# Shaping a nanobody against the strand and helices of PqqD

The nanobody in this study covered a mixed surface on Deinococcus PqqD, the peptide chaperone of pyrroloquinoline quinone biosynthesis. That surface included a strand with backbone groups available for hydrogen bonding, a helix bearing both acidic residues and small alanines, and a nearby tryptophan.

Target sequence: MSLHLYRGARLRYDRTREQHVLLRAEEVTELNATAFEILSLCDGRSDAAVVAELLTRYPQADPAELAADVAEFLAEAQASQWIQRTEGTP

Starting nanobody: QVQLVESGGGSAQPGGSLRLSCAVSGSIENAYGYGWFRQAPGKQRELVARIYKKFEVINYADSVKGRFTISRDNGWNTVYLQSNSLKPEDSAVYYCNVNLLISSDGDSENYWGQGTQVTVSS

Predicted starting complex, target first:
């Protein structure tokens, strides 16, 4: 399964307000740094690859807790149409 | 199984403020999103603001960003909408909404309150 931003969604940094945002369908979603970082990793990689990259960046993190937090965020992001999943073609 | 009760609606002058509250009770263990929608006569219900429980991500409609602020108590039993710089265009019935996640595929279930009227004088 490959993670992507939902069709037409874009990540931006609003320099004036120092605010990460996701823009989609005339909606503006304010993102904290962690949400922005996870969404930035949804570039065609798998759920496991997202977790692996974050563990590299945060070696002090507990792997099971990080994996659970990321999985919960991604399920909510999919429900909110911020991301979509595709199966890879061999 | 989830009960939502809105309060704090009423009348305001242009430029005024109102604070809406939504009391949330019931089986909210799987709730992931809490929000406010509004519906004016003859229009479709539209998103106003939503706060997502995980990482507290916040979503606003463009028309209210900078004027409205969504917040919550520590237990997620009350969600608030601070509505500043009110305009006649903000007049609508405001509904509280809670989303429950029902599968890892992103399927969800939605609960709605009965609504509270906000009227801004023209």
């Amino acid at each position: 399964m490959s993670l992507h931003l939902y069709r037409g969604a874009r990540l931006r940094y609003d320099r004036t307000r120092e605010q990460h945002v996701l823009l989609r369908a005339e909606e503006v979603t304010e993102l904290n740094a962690t949400a922005f970082e996870i969404l930035s990793l949804c570039d065609g990689r798998s759920d496991a690859a997202v977790v692996a990259e974050l563990l590299t960046r945060y070696p002090q993190a507990d792997p099971a807790e990080l994996a659970a937090d990321v999985a919960e965020f991604l399920a909510e992001a999919q429900a909110s149409q911020w991301i979509q999943r595709t199966e890879g073609t061999p | 199984q989830v009960q939502l009760v809105e309060s704090g609606g009423g009348s305001a002058q242009p430029g005024g403020s109102l604070r809406l509250s939504c009391a949330v009770s019931g089986s909210i263990e799987n709730a992931y999103g809490y929000g406010w929608f509004r519906q004016a006569p003859g229009k479709q219900r539209e998103l106003v603001a939503r706060i997502y429980k995980k990482f507290e991500v916040i979503n606003y409609a463009d028309s209210v960003k900078g004027r409205f602020t969504i917040s919550r108590d520590n237990g997620w039993n009350t969600v608030y909408l601070q509505s500043n710089s009110l305009k006649p265009e903000d007049s609508a019935v405001y509904y509280c909404n809670v989303n429950l996640l029902i599968s890892s595929d992103g399927d969800s279930e939605n609960y709605w309150g009965q609504g509270t009227q906000v009227t801004v004088s023209s």

At the outset, the backbone of binder I58 and Y60 paired with target E30 and V28. Binder Y52 and V57, in CDR2, lay against target W82, while binder Y32, K54 and L101 met the acidic helix. Numbering runs sequentially along each chain and follows no antibody scheme.

All structures and binding effects here were predicted by a model, and experiments might disagree. Each variant was built on the best design so far, called the template, and compared with it.

## 1. E56G, V57I and D105Y

In CDR2, E56 had no lasting contact and V57 rested on target W82. In CDR3, D105 made a backbone hydrogen bond to target Q78. Predicted affinity was higher, and all three mutations entered the template.

I57 reached target A35 and F73 as well as W82, whereas G56 made no stable contact and Y105 only grazed Q78. Binder N59 gained a hydrogen bond to the target V28 backbone, though binder Y32, K54 and F55 each lost some packing. Isoleucine's extra carbon may have filled the hydrophobic patch better, but its contribution was not isolated.

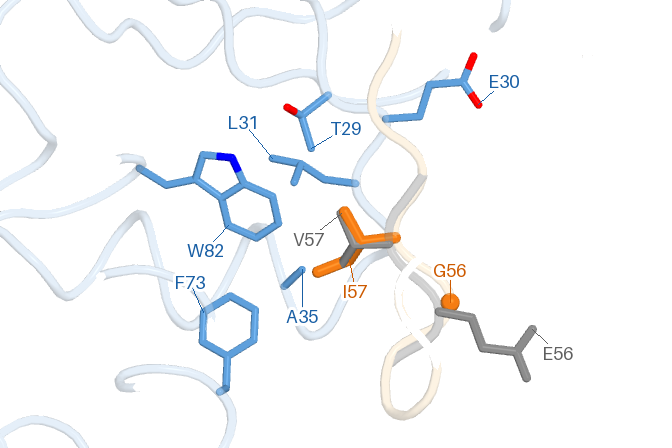
V57I and E56G, with old side chains in gray, new in orange, and target T29, E30, L31, A35, F73 and W82 in blue. Here and below, any dashes link polar atoms that lie close in one sampled model; the description keeps to bonds found in a majority of the models.

## 2. L101N

L101 in CDR3 lay against A75 and E76 of the target helix. Replacing it with asparagine was predicted to destabilize the complex greatly, and the binder could no longer be placed reliably. The two side chains are similar in size, so the likely problem was polarity: an amide gains little by giving up water to cover an alanine methyl group.

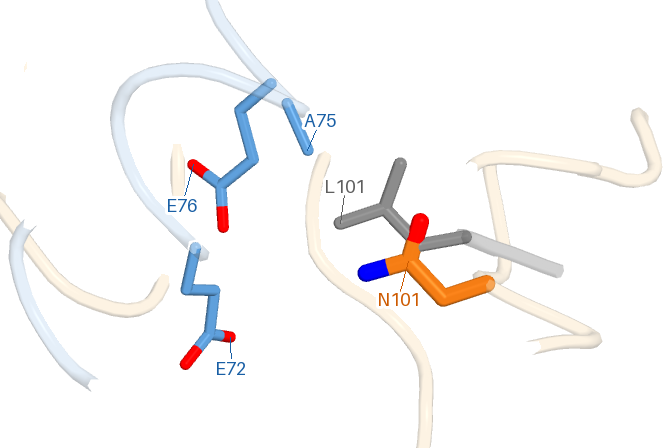
L101N, overlaid on the template's pose, with target E72, A75 and E76.

## 3. K54N, I58T and L101K

Binder K54 formed salt bridges with target D69 and E72, I58 paired with the target E30 backbone, and L101 covered target A75 and E76. The calculation strongly disfavored this variant and gave no dependable binding geometry. Losing the salt bridges or the leucine's nonpolar surface could each have been costly, but neither effect could be separated from that of I58T.

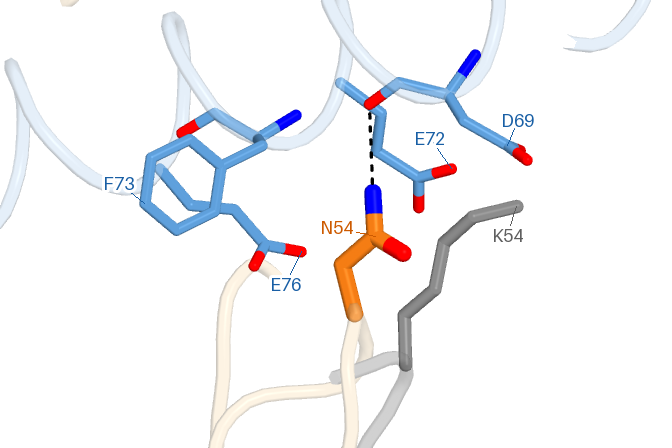
K54N beside target D69, E72, F73 and E76.

## 4. I28T

I28, in CDR1, had no persistent contact with the target. With threonine there, predicted binding was improved, and the mutation was carried forward. T28 did not engage the target either, so the contacts offered no explanation for the gain.

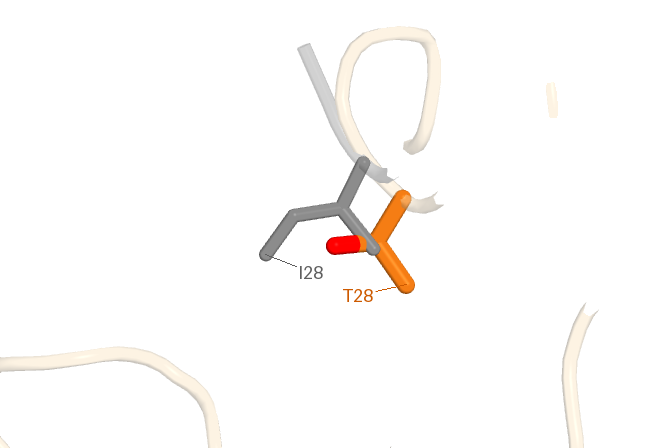
I28T, with no target residue near enough to be drawn.

## 5. Y32F, I57T and Y105G

Binder Y32 leaned on target E76 and A79, I57 on target A35 and W82, and Y105 by now made a backbone hydrogen bond to target Q78. The predicted effect was negative.

F32 and G105 preserved their predecessors' contacts, while T57 kept W82 but touched target L31 in place of A35. A hydroxyl in this nonpolar patch was a plausible cause, although the other mutations may have contributed.

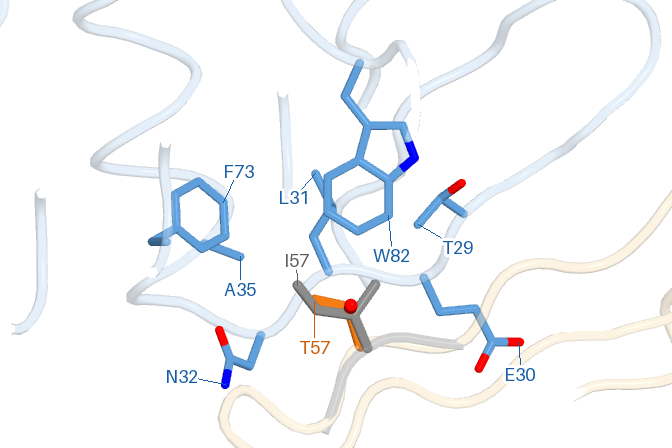
I57T among target T29, E30, L31, N32, A35, F73 and W82.

## 6. I58V, N59L and S104P

Along the target strand, binder I58 paired with E30, and binder N59 hydrogen-bonded to T29 and the V28 backbone. S104 in CDR3 just brushed target A75. Predicted affinity was much lower, with no trustworthy pose. A leucine side chain cannot replace an amide's hydrogen bonds, and proline may also have restricted the shape of CDR3.

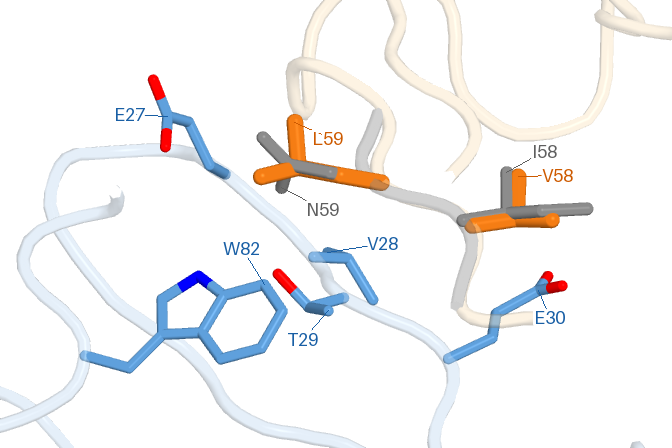
N59L and I58V with target E27, V28, T29, E30 and W82.

## 7. Y52N, F55R and G106L

Y52 in CDR2 hydrogen-bonded to target S80 and lay against W82. Nearby, F55 touched target E72, F73 and E76 and made a backbone hydrogen bond to target N32. G106 in CDR3 skimmed target A75, Q78 and A79.

Predicted binding was sharply reduced, and the binder's position became uncertain. Asparagine was probably too short to do the work of Y52, though the new charge at 55 or the bulk at 106 could also have mattered.

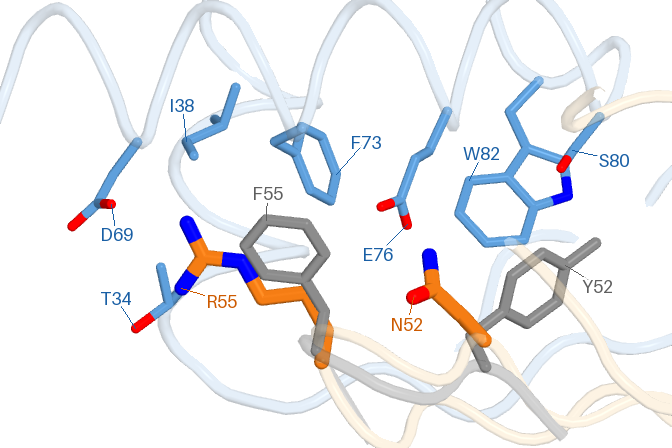
F55R and Y52N, overlaid on the template's pose, with target residues including F73, E76, S80 and W82.

## 8. F55G, I57V and Y105G

All three mutations shortened side chains. Binder F55 had contacted target N32, E72, F73 and E76, I57 had touched target A35 and W82, and Y105 had bonded to target Q78. The predicted effect was strongly negative, and no convincing complex emerged. Trimming two nearby CDR2 residues at once may have removed too much packing, but no single mutation could be blamed.

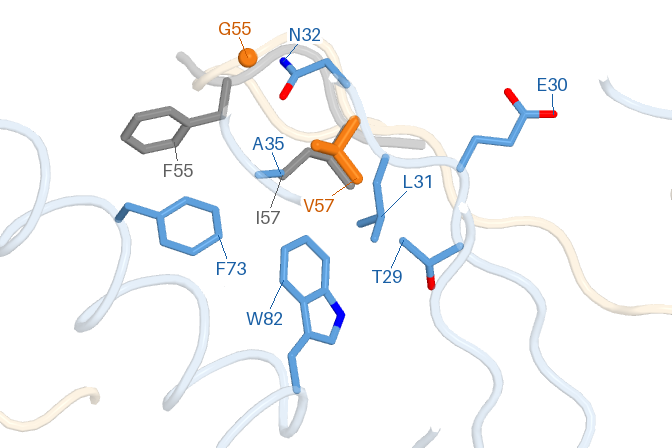
I57V and F55G near target residues including N32, A35, F73 and W82.

## 9. Y105W

This mutation enlarged the aromatic ring of a CDR3 residue whose contact was a backbone hydrogen bond to target Q78. It was disfavored by the calculation.

W105 kept that bond and reached target M1 and R85, while binder I57 picked up target F73. These additions did not explain the loss, and they showed that a design with more contacts need not be predicted to bind better.

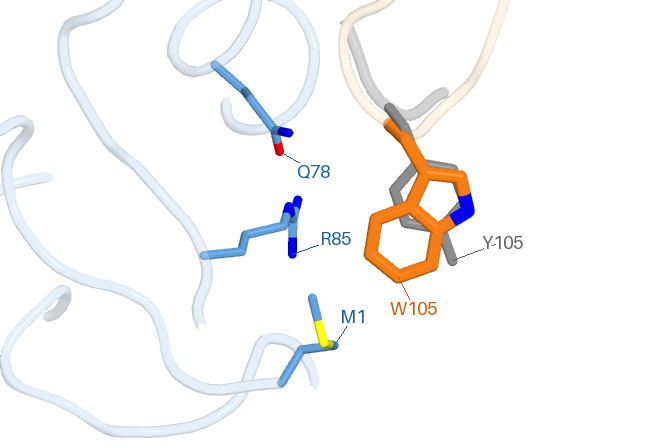
Y105W with target M1, Q78 and R85.

## 10. Y32R, I58Q and L101T

Binder Y32 and L101 together covered A75, E76 and A79 on the target helix, and I58 paired with target E30. The variant was predicted to destabilize the complex severely, leaving its geometry unresolved. Arginine might seem suited to an acidic helix, but the alanines in this stretch probably called for nonpolar cover, which both Y32R and L101T reduced.

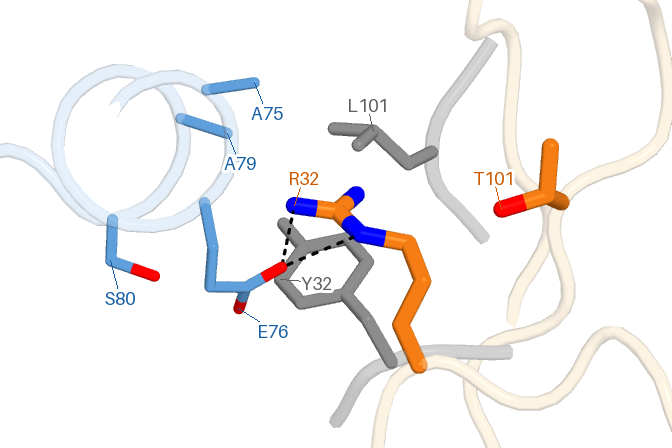
Y32R and L101T facing target A75, E76, A79 and S80.

## 11. K53R, I57T and Y105G

K53 in CDR2 had no regular target partner. Binder I57 sat against target A35 and W82, and Y105 had its backbone bond to target Q78. Predicted affinity was lower than the template's.

R53 remained unengaged and G105 kept the bond. T57 touched target E30, L31 and W82, again losing A35. The resemblance to variant 5 pointed to the shared mutations, I57T and Y105G, without distinguishing between them.

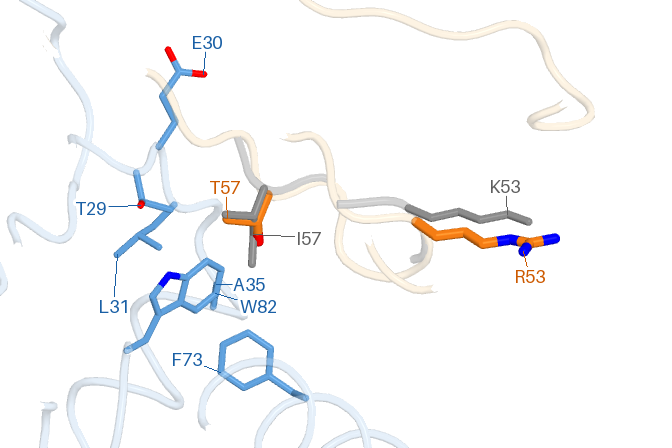
I57T and K53R with target T29, E30, L31, A35, F73 and W82.

## 12. N59E

Binder N59 rested on target T29 and hydrogen-bonded both to it and to the V28 backbone. Glutamate alone reduced predicted binding greatly, and no reliable pose was found. Unlike an amide, a carboxylate cannot donate a hydrogen bond to a backbone carbonyl. Its charge may also have been unwelcome near target E27.

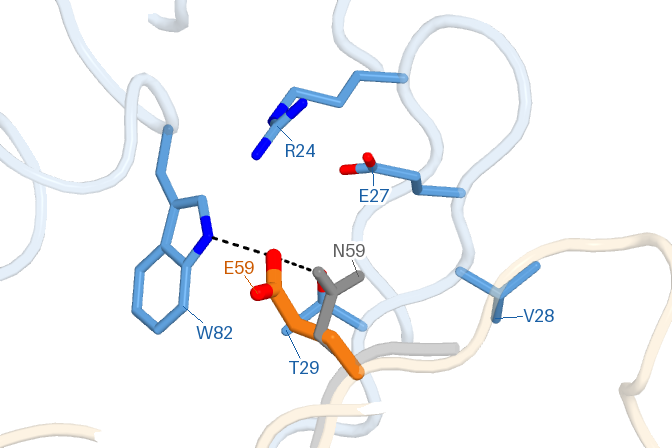
N59E beside target R24, E27, V28, T29 and W82.

## 13. Y52W, F55L and L101N

Binder Y52 engaged target S80 and W82, while F55 and L101 lay along the target helix between E72 and E76. The calculation heavily disfavored the combination and could not settle on a pose. L101N had done comparable damage alone, so this variant revealed little about the other two mutations.

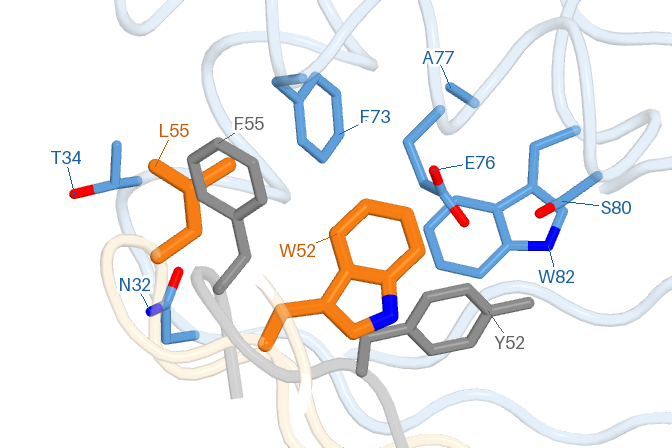
F55L and Y52W with target residues including N32, F73, E76, S80 and W82.

## 14. Y32I, F55L and S103G

The rings of binder Y32 and F55 both met target E76, with Y32 also on A79 and F55 on E72 and F73. S103 in CDR3 made glancing contact with target A75. Predicted affinity was far lower, and the arrangement of the complex was unclear. The branched side chains may have fitted the helix less well than the rings, or glycine may have loosened CDR3.

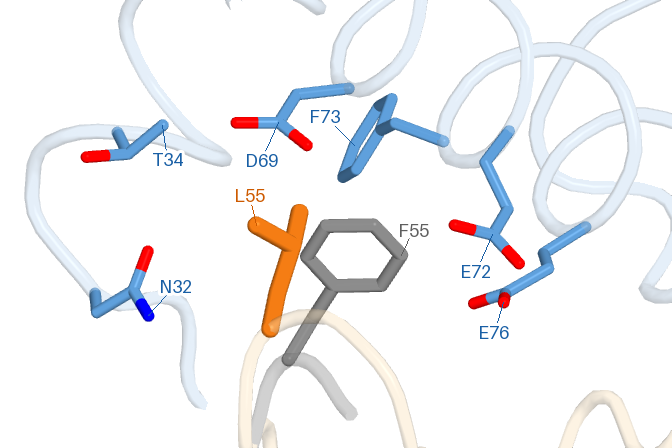
F55L near target N32, T34, D69, E72, F73 and E76.

## 15. F55G, I58Y and Y105T

Binder F55 lay on target E72, F73 and E76 and made a backbone hydrogen bond to target N32. I58 and Y105 had backbone bonds to target E30 and Q78, respectively. The variant was predicted to stabilize the complex greatly and became the template.

G55 kept the bond to target N32, and binder G56 now paired backbone to backbone with the same residue. Y58 retained its bond to E30 and also packed against it, while T105 only brushed Q78. Binder K54 exchanged its salt bridge with target D69 for one with E76, and I57 lost target A35.

Adjacent glycines may have let CDR2 extend its backbone pairing, with the tyrosine adding support. Since F55G was also part of the disfavored variant 8, any benefit from it apparently depended on the accompanying residues.

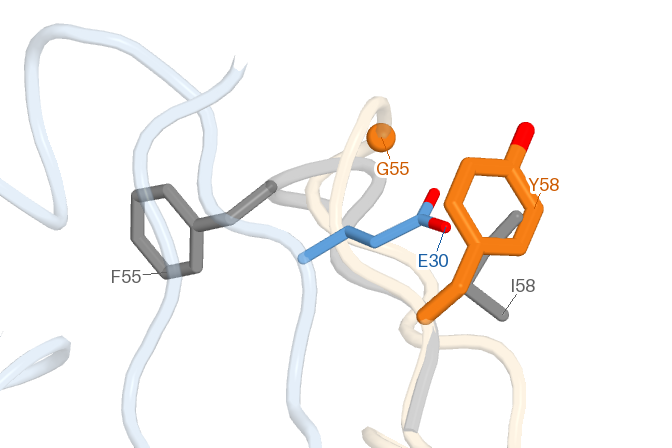
F55G and I58Y, with the two binders superimposed, beside target E30.

## 16. G55S, G56N and T105A

Both CDR2 glycines made backbone hydrogen bonds to target N32, and binder T105 lightly touched target Q78. The predicted effect was large and negative.

S55 kept its bond and A105 made a backbone bond to Q78, but N56 lost contact with the target. Binder I57 also came away from target N32, and K54 lost its salt bridge to E76. The loop may have needed a backbone shape that glycine adopts more easily than other residues.

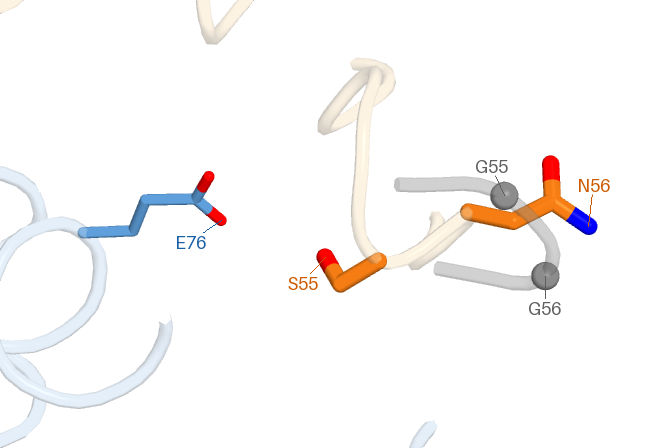
G55S and G56N, with the two binders superimposed, beside target E76.

## 17. G55L, I57T and S104A

Binder G55 bonded to target N32, I57 lay against target N32 and W82, and S104 grazed target A75. Predicted binding was much reduced, with no well-defined pose. Leucine could have crowded the rearranged loop, and threonine could have weakened the packing on W82.

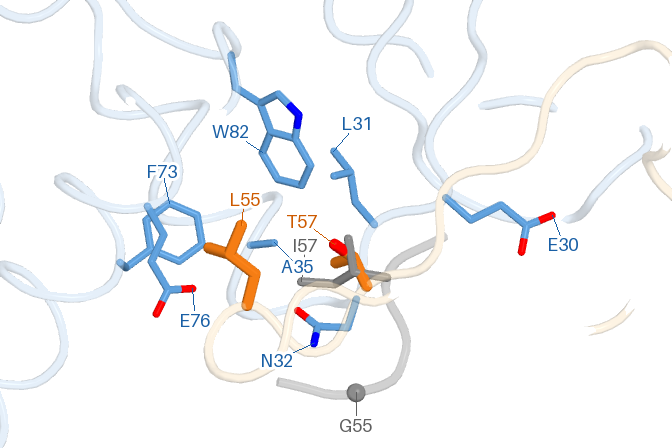
I57T and G55L among target E30, L31, N32, A35, F73, E76 and W82.

## 18. Y32K, I57T and T105N

Binder Y32 rested on target E76, I57 on target N32 and W82, and T105 barely reached target Q78. This combination was strongly disfavored by the calculation, which left the binder's placement in doubt. Any attraction between the lysine and E76 was apparently too little to offset the changes in packing.

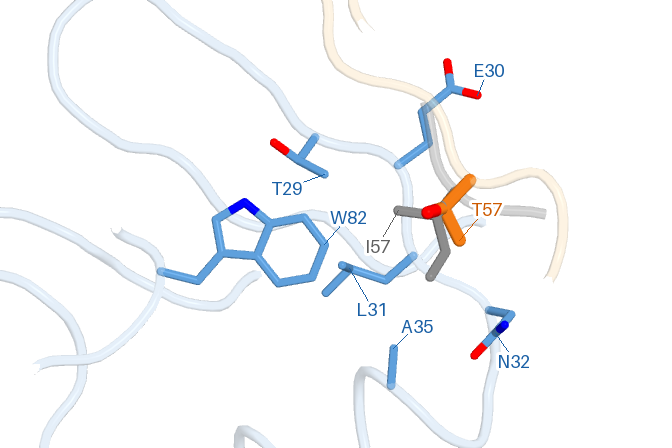
I57T, overlaid on the template's pose, with target T29, E30, L31, N32, A35 and W82.

## 19. I57T

Here the only residue changed was binder I57, which contacted target N32 and W82. Predicted affinity was far lower, and no credible pose remained. Threonine keeps isoleucine's branching but is smaller and polar, which suggested a need for nonpolar bulk against W82. This mutation alone could have accounted for the losses in variants 17 and 18.

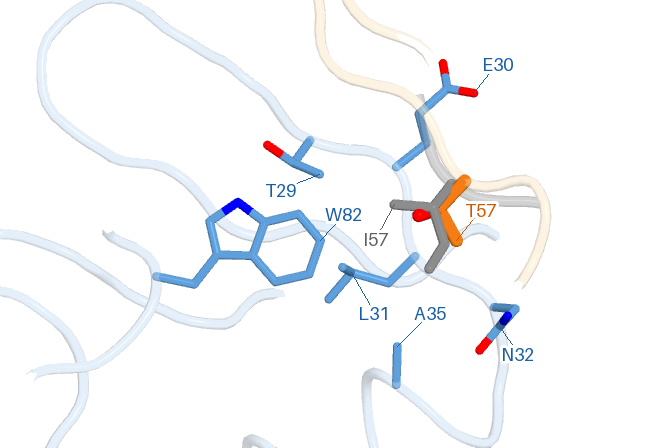
The single mutation I57T, overlaid on the template's pose, near target residues including N32, A35 and W82.

## The best design and what the target favored

Variant 15 was the best design overall, carrying I28T, F55G, E56G, V57I, I58Y and D105T relative to the start. Its predicted binding was greatly improved over the starting nanobody's, and its interface was modelled with confidence.

Final nanobody: QVQLVESGGGSAQPGGSLRLSCAVSGSTENAYGYGWFRQAPGKQRELVARIYKKGGIYNYADSVKGRFTISRDNGWNTVYLQSNSLKPEDSAVYYCNVNLLISSTGDSENYWGQGTQVTVSS

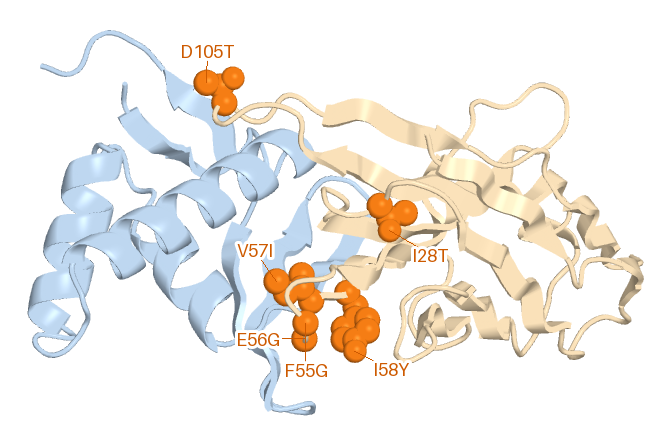
The final complex, with the target in pale blue, the binder in pale orange and the side chains that differ from the start as orange spheres.

The predictions favored a binder that ran its backbone along the target strand and adjoining loops, with G56, Y58, Y60 and D62 pairing with target N32, E30, V28 and E26, respectively. Glycines at 55 and 56 and tyrosine at 58 suited this arrangement, though they were supported only in combination.

Single mutations gave the clearest preferences: a nonpolar isoleucine at 57 against target W82, a hydrogen-bonding asparagine at 59 beside target V28 and T29, and a nonpolar leucine at 101 over target A75 and E76. Threonine was also preferred at 28, away from the interface. Other contacts were retained without being tested alone: binder Y52 on target S80 and W82, Y32 on target E76, and salt bridges from binder K54 to target E72 and E76 and from K65 to target E30.

The calculations argued against threonine at 57, an acid at 59, polar residues at 101, tryptophan at 105 and replacing both CDR2 glycines together. Although this surface was acidic, no variant that added a positive charge was favored. The best predicted binding came from backbone pairing supported by a few well-placed nonpolar side chains.